# Single-residue swaps at an antibody interface with an HNH endonuclease

## The starting design and how it sits

The target is an HNH endonuclease from *Mesorhizobium*, a member of a family of DNA-cutting enzymes named for conserved histidine and asparagine residues. The binder is an antibody Fv, made of a heavy-chain domain (VH) and a light-chain domain (VL). Structures and outcomes alike are a prediction model's view of the interface, not laboratory results.

Target sequence: MPDTGGRRKRGSEWKLSNAHEVRQLVRVQCGLCNVRRWYQPGDLKEIFGDIEAELVGSKMSCERCGKHEFMHVETQNPTARERQGIRVRRLAEIRVIRRVLWRDED

Starting design: VH: QVQLVQSGSEVKKPGASVTVSCKASGYTFTKYAIHWVRQAPGQGLEWIGWIDIDGGETNYGQKFEDRVSMTRETSISTAYMELRSLRSDDTAVYYCLTNILRGDKYQAYWGQGTLVTVSS VL: DIQMTQSPSTLSASVGDRVTITCRASQTIKKGLAWYQQKPGKAPNILIYKADTLINGVPARFSGGGSGTEFTLTISGLQPDDFATYYCQQFGGFHITFGQGTKVEIK

The predicted pose of the binder on its target:
Amino acid sequence: MPDTGGRRKRGSEWKLSNAHEVRQLVRVQCGLCNVRRWYQPGDLKEIFGDIEAELVGSKMSCERCGKHEFMHVETQNPTARERQGIRVRRLAEIRVIRRVLWRDED
Amino acid sequence: QVQLVQSGSEVKKPGASVTVSCKASGYTFTKYAIHWVRQAPGQGLEWIGWIDIDGGETNYGQKFEDRVSMTRETSISTAYMELRSLRSDDTAVYYCLTNILRGDKYQAYWGQGTLVTVSS
Amino acid sequence: DIQMTQSPSTLSASVGDRVTITCRASQTIKKGLAWYQQKPGKAPNILIYKADTLINGVPARFSGGGSGTEFTLTISGLQPDDFATYYCQQFGGFHITFGQGTKVEIK
């Protein structure tokens, strides 16, 4: 399945597993704050499931403004030279916190 | 009292380079990107690129990718834009600007502009 | 890159008129649009961001609308101070682009 950079329709979409298979990175940018982060598709898949790569933006918020409505996402396959200037943010840990809720018996 | 103060006007010959500086005050410099925008005489606004001050990552307009470099020196709250291989159609006023969100209040702050004239 | 097309290029109007400037994006930018006002010899001033959100201190006669690919700036009750050039600017893509500008002149 060719990746033509933004030509894909929603719903048929290039999923995180597809991007991982071809060794792409996921570039996420807040259009309001002009902050850019790079992610491994496999790490995002562990967090969000195997969703369409384009939907990642709606699931993340900008670390500067707290908003997610201006998050732009694109899958990219940077060259080895381009990767020299890229620092990929990697998933270190998913922490599960148990929260206890009580209710009285009727 | 956010202020962006740019370096003075420049006259250059074709083939030279120019560097415009932009000194910021009144806000946390590393928190917000600096954009560079130019305007040729009698023409519209043209975005050149931005620099993320914290990490130093840049994003250049396609037209400028091969000729522009944006840097910053955080210790003196100053951003720099270098444009190389100047041509006469690079004659323009060059602006720096930052967009600041404080709470729910958004504002754009522009430098005063720097005229760069490229002539034989 | 996302191209922004403004219309009209020039608009003649009288004080008190209602004027509308249109900006069209070559692909969807959702609400990723800002409007600027520029007077001769001065840097632009932002009026609106997120297509319809008025910047603090901008007079209420300015309003913005639209989403996706079609956007408008409306000035209701044009004042002498409003004769200027207006630009739309998108931040819906990875690069920023401006419209070519609309000059609002006294009729």

Residues are numbered sequentially along each chain. The binder sits on a surface that is rich in positive charge, with target residues Arg27, Arg36, Arg37, Arg64 and Lys67 around a smaller greasy patch formed by Leu32 and Phe70. On the VH side, Asp52 and Asp54 form salt bridges with target Arg64, and Glu57 forms one with Arg36. His35 and Trp50 hydrogen-bond to Asn34, while Tyr106 rests on Leu32. On the VL side, Tyr49 covers Leu32, Lys50 lies over Phe70 but close to the like-charged Lys67, and Phe91 packs against Gly31, Leu32 and Phe70. Phe94 spreads over Arg27, Gln29, His72, Val73 and Glu74. The backbones of Phe91 and Gly92 hydrogen-bond to His72, and that of Phe94 to Gln29.

Each candidate below carries one or two swaps and is compared with the reference, the best design so far. A candidate replaces the reference only if it is predicted to bind better.

## The candidates

### VL G93P

Binding is evaluated for VL G93P, which is predicted to hurt it badly. The reference is unchanged. Gly93, in CDR-L3, makes only light contact with target Gln29 and His72, and with proline there the model no longer places the residue with confidence. Proline is far more rigid than glycine, so it probably disturbs a loop whose neighbouring backbone bonds to the target.

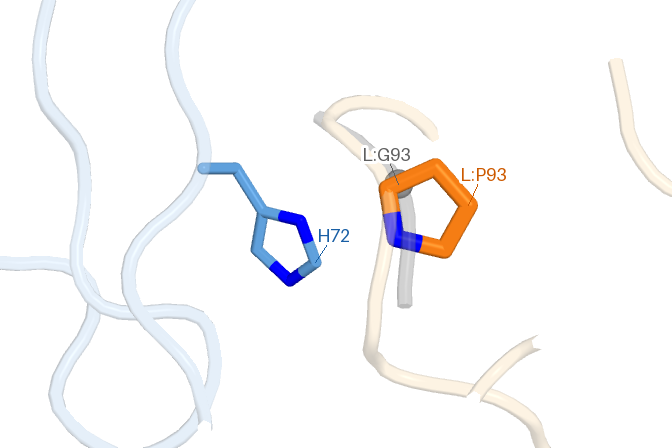
Close-up of VL G93P beside target His72, with the old side chain in gray, the new one in orange and the target residue in blue. The close-ups each come from a single predicted structure, whose polar contacts are dashed; only those that persist from model to model count as bonds in the text.

### VH N59R

If one had to sum up VH N59R in a word, it would be "worse", and by a large predicted margin. The swap is dropped. Asn59, in CDR-H2, lightly touches target Gln29 and Arg36; the arginine variant has no reliably modelled position. A likely reason is charge, since a second arginine beside Arg36 should be repelled.

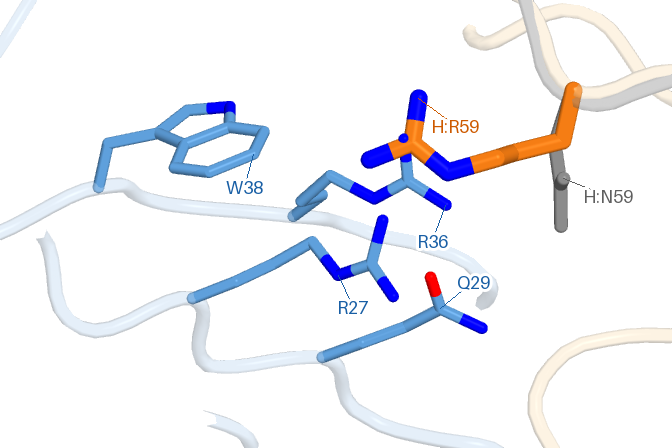
VH N59R laid onto the earlier design's pose, with target Arg27, Gln29, Arg36 and Trp38.

### VH Y106T

By the model's reckoning, the VH Y106T variant is a weaker binder than the reference, which stays in place. Tyr106, in CDR-H3, packs against target Leu32. Threonine is much smaller and has no aromatic ring, so it probably covers Leu32 poorly; the model gives no trustworthy placement for it.

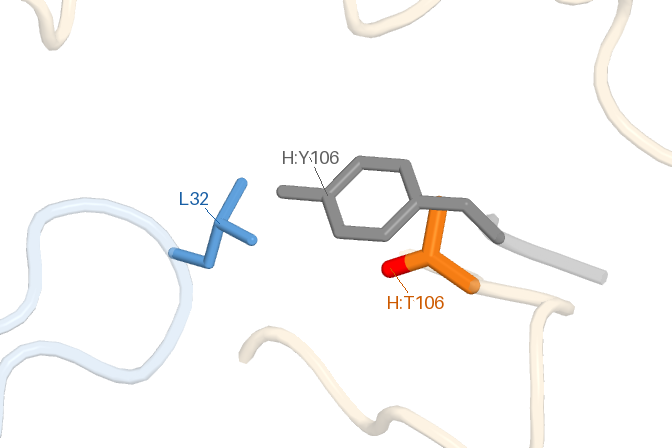
Close-up of VH Y106T at target Leu32.

### VL K50E

VL K50E, compared with the reference, is predicted to reduce affinity for the target, and is not kept. Lys50, in CDR-L2, packs on Phe70 despite the like charge of nearby Lys67. Reversing its charge might look like an easy gain, yet the glutamate finds no dependable position. Perhaps the shorter side chain covers Phe70 less well; the contacts do not settle the matter.

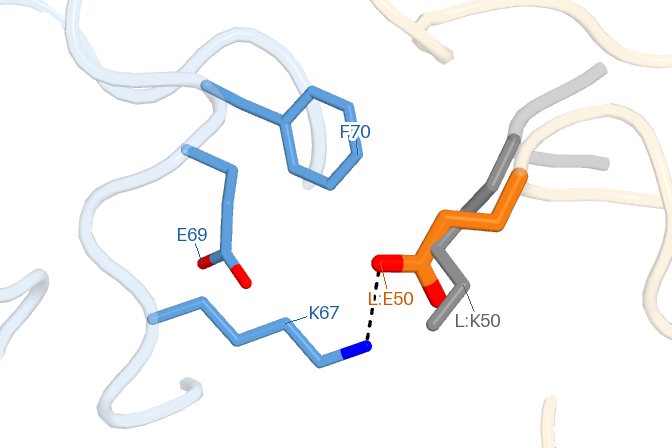
Close-up of VL K50E with target Lys67, Glu69 and Phe70.

### VH N59D with VL F94V

If VH N59D and VL F94V are introduced together, the predicted verdict for binding is improvement. Both swaps are carried forward into a new reference. In CDR-H2, Asn59 only grazes target Gln29 and Arg36, whereas Asp59 packs on Arg36 and forms a salt bridge with it. In CDR-L3, Val94 keeps the packing on Arg27, Gln29 and His72 but gives up Val73, Glu74 and the backbone hydrogen bond to Gln29. The new salt bridge is the more obvious source of gain, though the pair cannot be separated. Nearby, VH Trp50 now hydrogen-bonds to the backbone of Asn34.

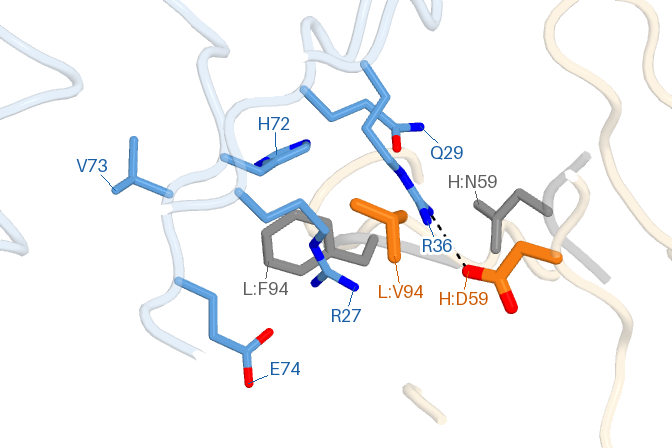
Close-up of VL F94V and VH N59D with target Arg27, Gln29, Arg36, His72, Val73 and Glu74.

### VH W50G

Binding is evaluated for VH W50G, which is predicted to hurt it severely. The reference keeps its tryptophan. Trp50, in CDR-H2, packs on target Arg36 and hydrogen-bonds to the backbone of Asn34. Glycine has no side chain to do either job, which probably explains the loss, and the model cannot place the variant residue securely.

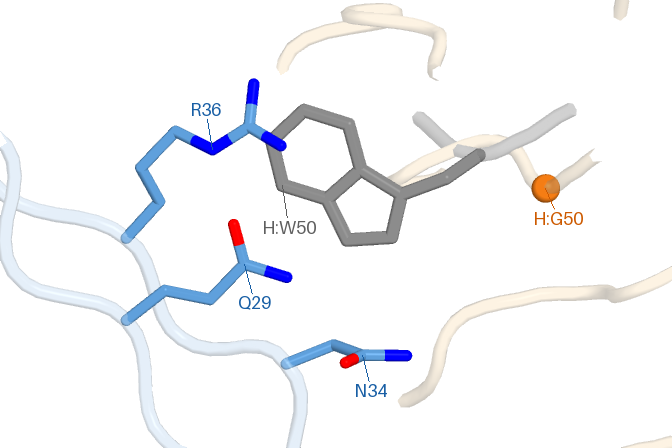
Close-up of VH W50G with target Gln29, Asn34 and Arg36.

### VL Y49V

VL Y49V, summed up in a word, would be "neutral": predicted binding is about the same, and the reference stays as it is. Tyr49, a framework residue, packs on target Leu32, while valine only brushes it. VL Lys50 gains packing on Leu32, but VH loses contacts with Asn34 and Lys67. The small gains and losses may simply offset one another, which would suggest that tyrosine's bulk is not essential here.

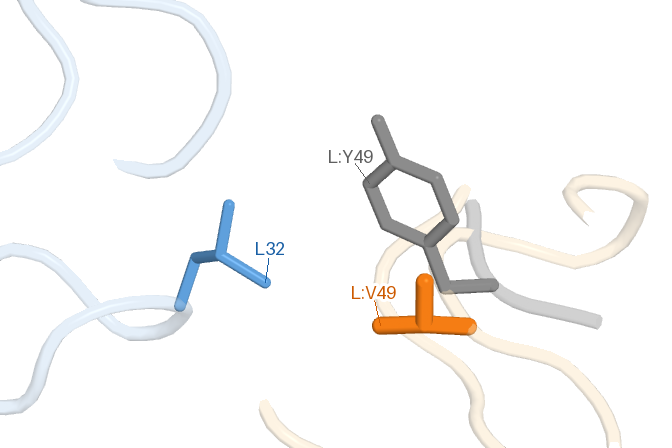
Close-up of VL Y49V at target Leu32.

### VH D54H with VL G32S

By the model's reckoning, the variant with VH D54H and VL G32S is a weaker binder than the reference, and neither swap is kept. In the current reference, Asp54 of CDR-H2 lies only lightly against target Arg37 and Arg87; His54 has no lasting contact. In CDR-L1, residue 32 grazes Phe70 both before and after. Losing a negative charge near arginines is a plausible cost, but the two swaps are not tested apart.

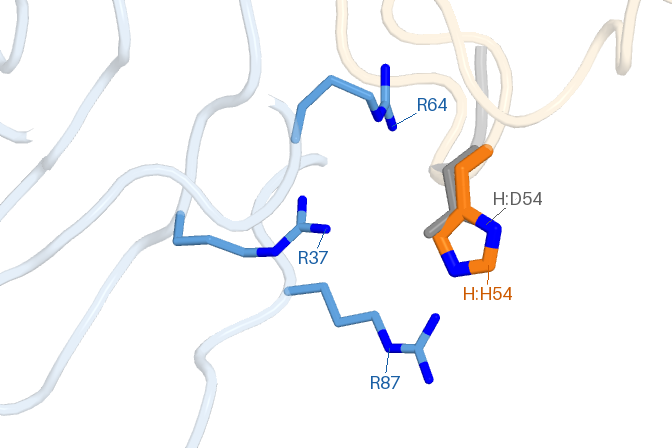
Close-up of VH D54H with target Arg37, Arg64 and Arg87.

### VL F91T

VL F91T, compared with the reference, is predicted to reduce affinity for the target, so Phe91 remains. This CDR-L3 residue packs against target Gly31, Leu32 and Phe70, and its backbone hydrogen-bonds to His72. Threonine keeps the backbone bond but loses the packing, and the whole pose shifts, with VH giving up contacts to Asn34. The small side chain probably cannot fill the greasy patch as the aromatic ring does.

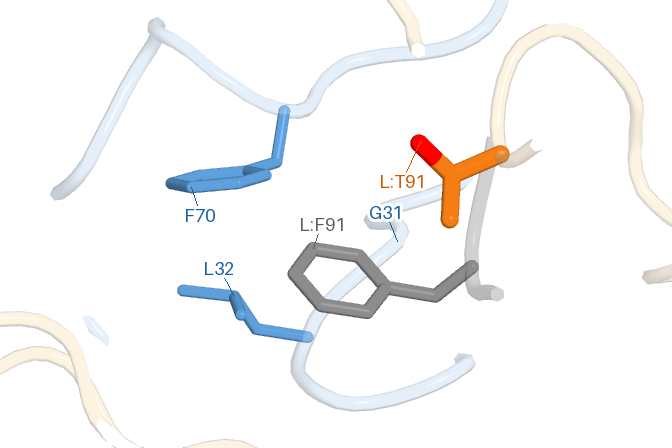
Close-up of VL F91T with target Gly31, Leu32 and Phe70.

### VH D52N

If VH D52N is introduced, the predicted verdict for binding is impairment, and a large one. The swap is discarded. Asp52, in CDR-H2, makes only slight contact with target Arg37 in this reference, and Asn52 has no clear modelled position. Asparagine is similar in size but uncharged, so the missing negative charge is the likely problem, although such a slight contact does not account for the scale of the loss.

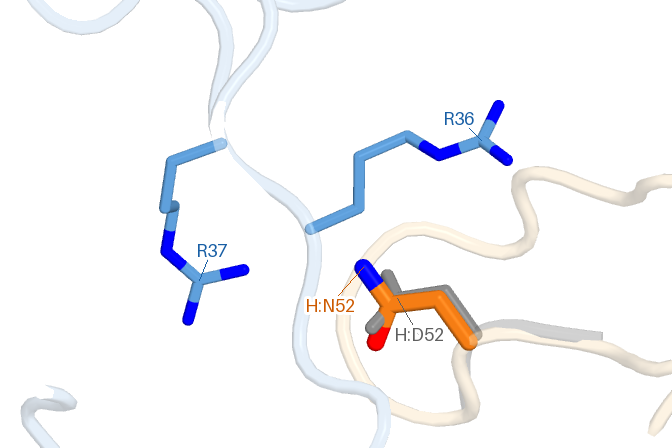
VH D52N laid onto the earlier design's pose, with target Arg36 and Arg37.

### VL H95K

Binding is evaluated for VL H95K, which is predicted to hurt it. The reference is retained. Residue 95 of CDR-L3 has no stable target contact as either histidine or lysine, so nothing at the position itself explains the result. Elsewhere, VH Trp50 and Tyr106 lose hydrogen bonds to the backbones of Asn34 and Leu32, and VL Lys50 comes close to Lys67. Why a remote swap should bring these changes is unclear.

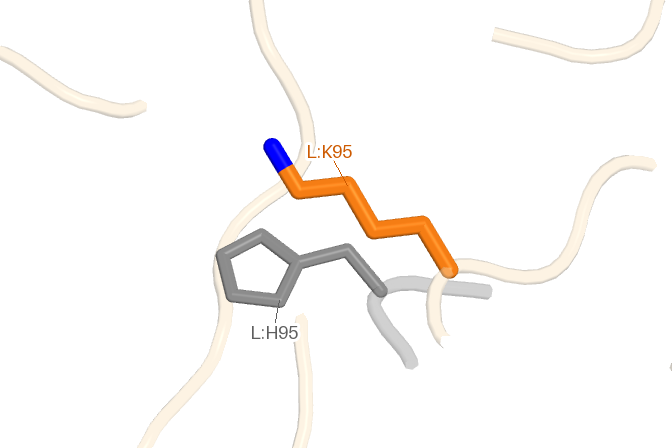
Close-up of VL H95K, where no target residue is close enough to be drawn.

### VL K31F

For VL K31F, the one-word summary would be "worse", with a large predicted loss, and Lys31 stays. In CDR-L1, Lys31 packs on target Phe70; Phe31 packs on Glu69 instead. VH Asp54 regains a salt bridge with Arg64, but Trp50 loses its hydrogen bond to the backbone of Asn34, and Glu57 loses one to Trp38. An uncharged aromatic ring is probably a poor match for the acidic Glu69.

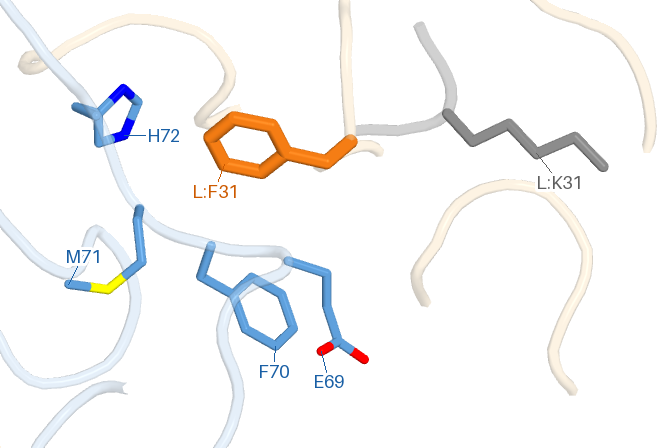
VL K31F with the old binder laid onto the new pose, showing target Glu69, Phe70, Met71 and His72.

### VH K31D

By the model's reckoning, the VH K31D variant is a stronger binder than the reference, and it becomes the new one. In CDR-H1, residue 31 packs on target Arg64 and bonds to it through its backbone both before and after the swap. What changes is the side chain's charge: lysine faces a like-charged arginine, while aspartate adds a salt bridge. That exchange of repulsion for attraction is the likely reason for the gain.

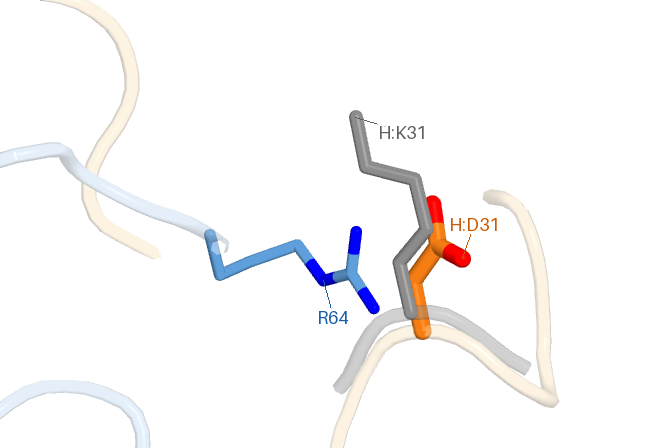
Close-up of VH K31D at target Arg64.

### VH Y106F with VL G32L

VH Y106F and VL G32L together, compared with the reference, are predicted to reduce affinity for the target greatly. Both are rejected. Tyr106 packs on Leu32 and its side chain hydrogen-bonds to that residue's backbone; VL Gly32 only skims Phe70. Neither new residue is modelled with confidence. Phenylalanine keeps the ring but lacks the hydroxyl for the hydrogen bond, while leucine adds bulk in CDR-L1. Either could be at fault.

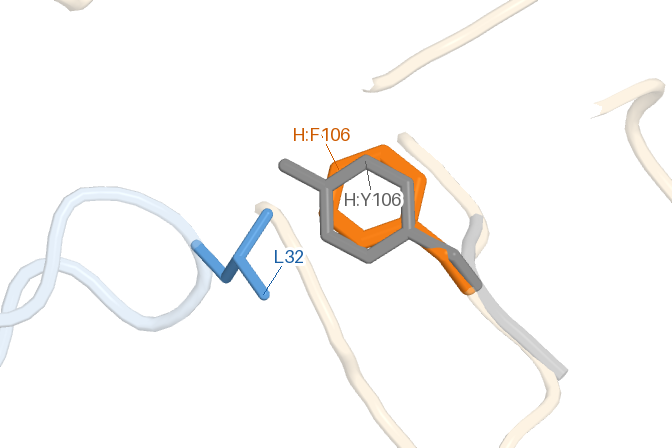
VH Y106F laid onto the earlier design's pose at target Leu32.

### VH N99G with VL G92S

If VH N99G and VL G92S are introduced together, the predicted verdict for binding is strong impairment. The reference keeps both original residues. Asn99, in CDR-H3, hydrogen-bonds to target Asn34, and Gly92, in CDR-L3, lightly touches His72. The model settles on no firm position for either replacement. Glycine cannot supply a side-chain hydrogen bond, which may contribute, but the share due to each swap is unknown.

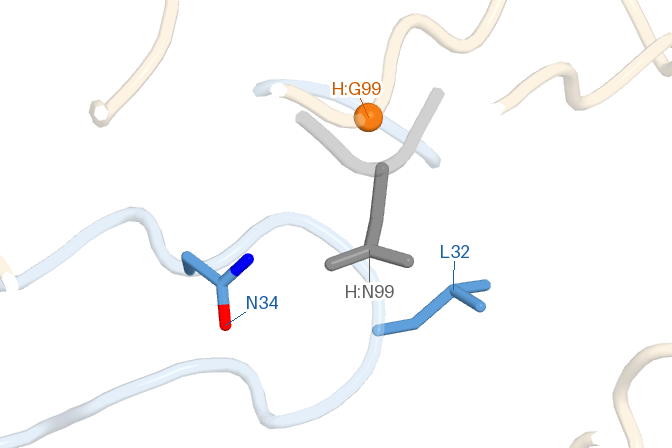
Close-up of VH N99G with target Leu32 and Asn34.

### VH Y106I

Binding is evaluated for VH Y106I, which is predicted to hurt it badly, and Tyr106 is kept. Isoleucine is greasy enough to suit target Leu32, but it has neither the aromatic ring nor the hydroxyl that bonds to the Leu32 backbone. The loss of that polar contact probably matters; the variant's own placement is too uncertain to show more.

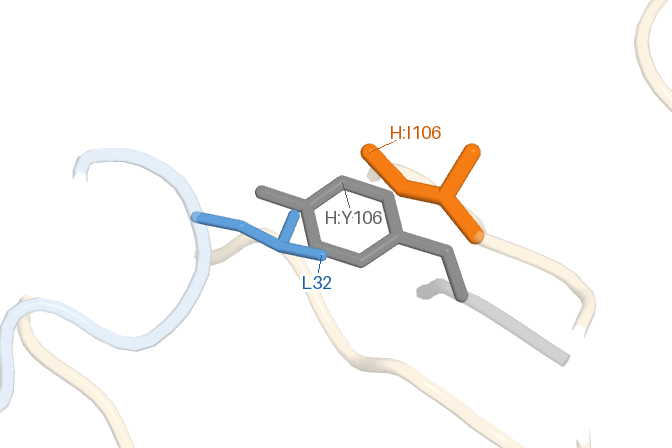
Close-up of VH Y106I at target Leu32.

### VH Y32D with VH Y106H

The pair VH Y32D and VH Y106H, in a word, would be "worse", again by a large predicted margin. Neither is adopted. Tyr32, in CDR-H1, packs on target Cys33 and Arg64, and Tyr106 holds Leu32; both replacements lose lasting contact with the target. Packing by the neighbouring VH Asp31, Ala33 and His35 goes too. An aspartate near Arg64 might sound attractive, but it forms no salt bridge here. Losing two tyrosines at once is the probable cause, without a way to divide the blame.

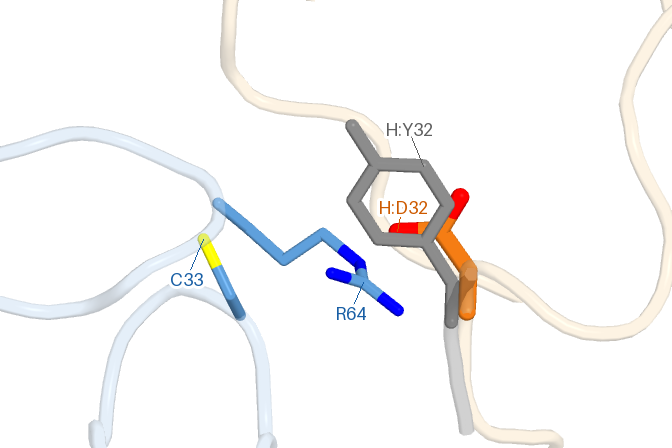
Close-up of VH Y32D with target Cys33 and Arg64.

### VH H35T

By the model's reckoning, the VH H35T variant is a stronger binder than the reference, and the swap is carried forward. His35, in CDR-H1, packs on target Asn34 and hydrogen-bonds to it, whereas Thr35 barely reaches it. The contacts therefore do not explain the gain. A smaller side chain may relieve crowding, but that is only a guess.

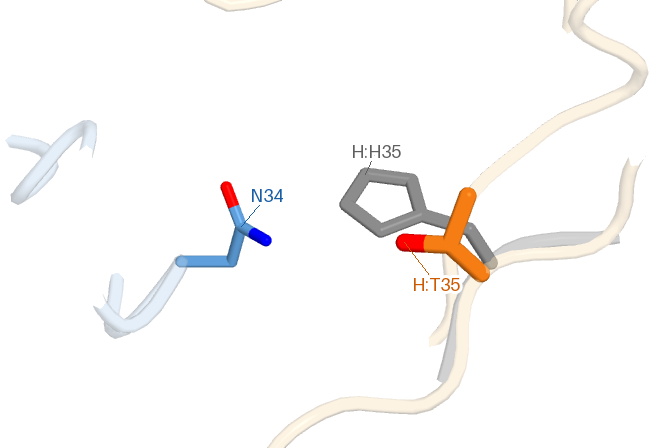
Close-up of VH H35T at target Asn34.

## The final design

The best design overall carries VH K31D, H35T and N59D and VL F94V. It is predicted to bind far better than the starting design, and the model is moderately confident of its interface.

Final design: VH: QVQLVQSGSEVKKPGASVTVSCKASGYTFTDYAITWVRQAPGQGLEWIGWIDIDGGETDYGQKFEDRVSMTRETSISTAYMELRSLRSDDTAVYYCLTNILRGDKYQAYWGQGTLVTVSS VL: DIQMTQSPSTLSASVGDRVTITCRASQTIKKGLAWYQQKPGKAPNILIYKADTLINGVPARFSGGGSGTEFTLTISGLQPDDFATYYCQQFGGVHITFGQGTKVEIK

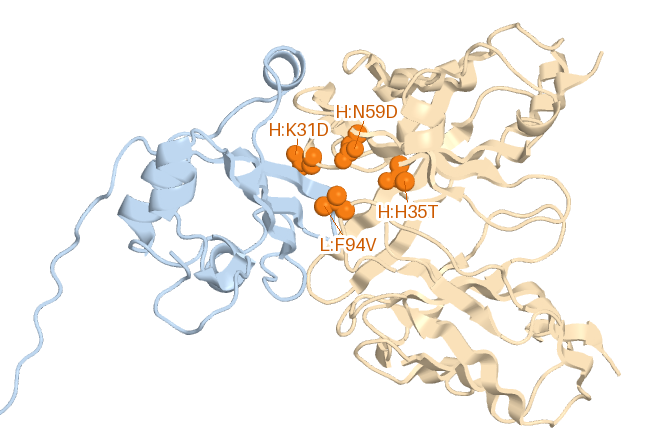
The whole final complex, with the target in pale blue, the binder in pale orange and the side chains that differ from the start as orange spheres.

## What this target wants from a binder

The predictions favor acidic VH side chains against the target's arginines. Asp31 pairs with Arg64, Asp59 and Glu57 with Arg36, and Asp54 with Arg87. The case is clearest at position 31, where the swap to aspartate stands alone. At 59, arginine is predicted to be harmful, while aspartate belongs to a favorable pair. Asp52 also appears worth keeping, although its contact is slight. Negative charge is not a universal remedy, however: glutamate at VL 50 is predicted to weaken binding, and lysine there can still cover Phe70.

The greasy patch calls for aromatic side chains. VH Tyr106 is the firmest requirement, since no replacement tried there, alone or in a pair, is predicted to be tolerated; both its ring and its hydroxyl seem useful against Leu32. VL Phe91 fills the space between Leu32 and Phe70, and VH Trp50 reaches Arg36 and Asn34. VL 49 is more forgiving, as valine is predicted to do about as well as tyrosine. VL 94 appears to accept valine, though only in company with N59D.

Asn34 is best met by Trp50 and, probably, Asn99, while position 35 is predicted to do better with a small threonine than with a histidine that makes more contact. In the light-chain loops, the predictions advise against proline at 93, lysine at 95 and phenylalanine at 31. Larger residues at glycines 32 and 92 are doubtful too, but they were tried only alongside other swaps.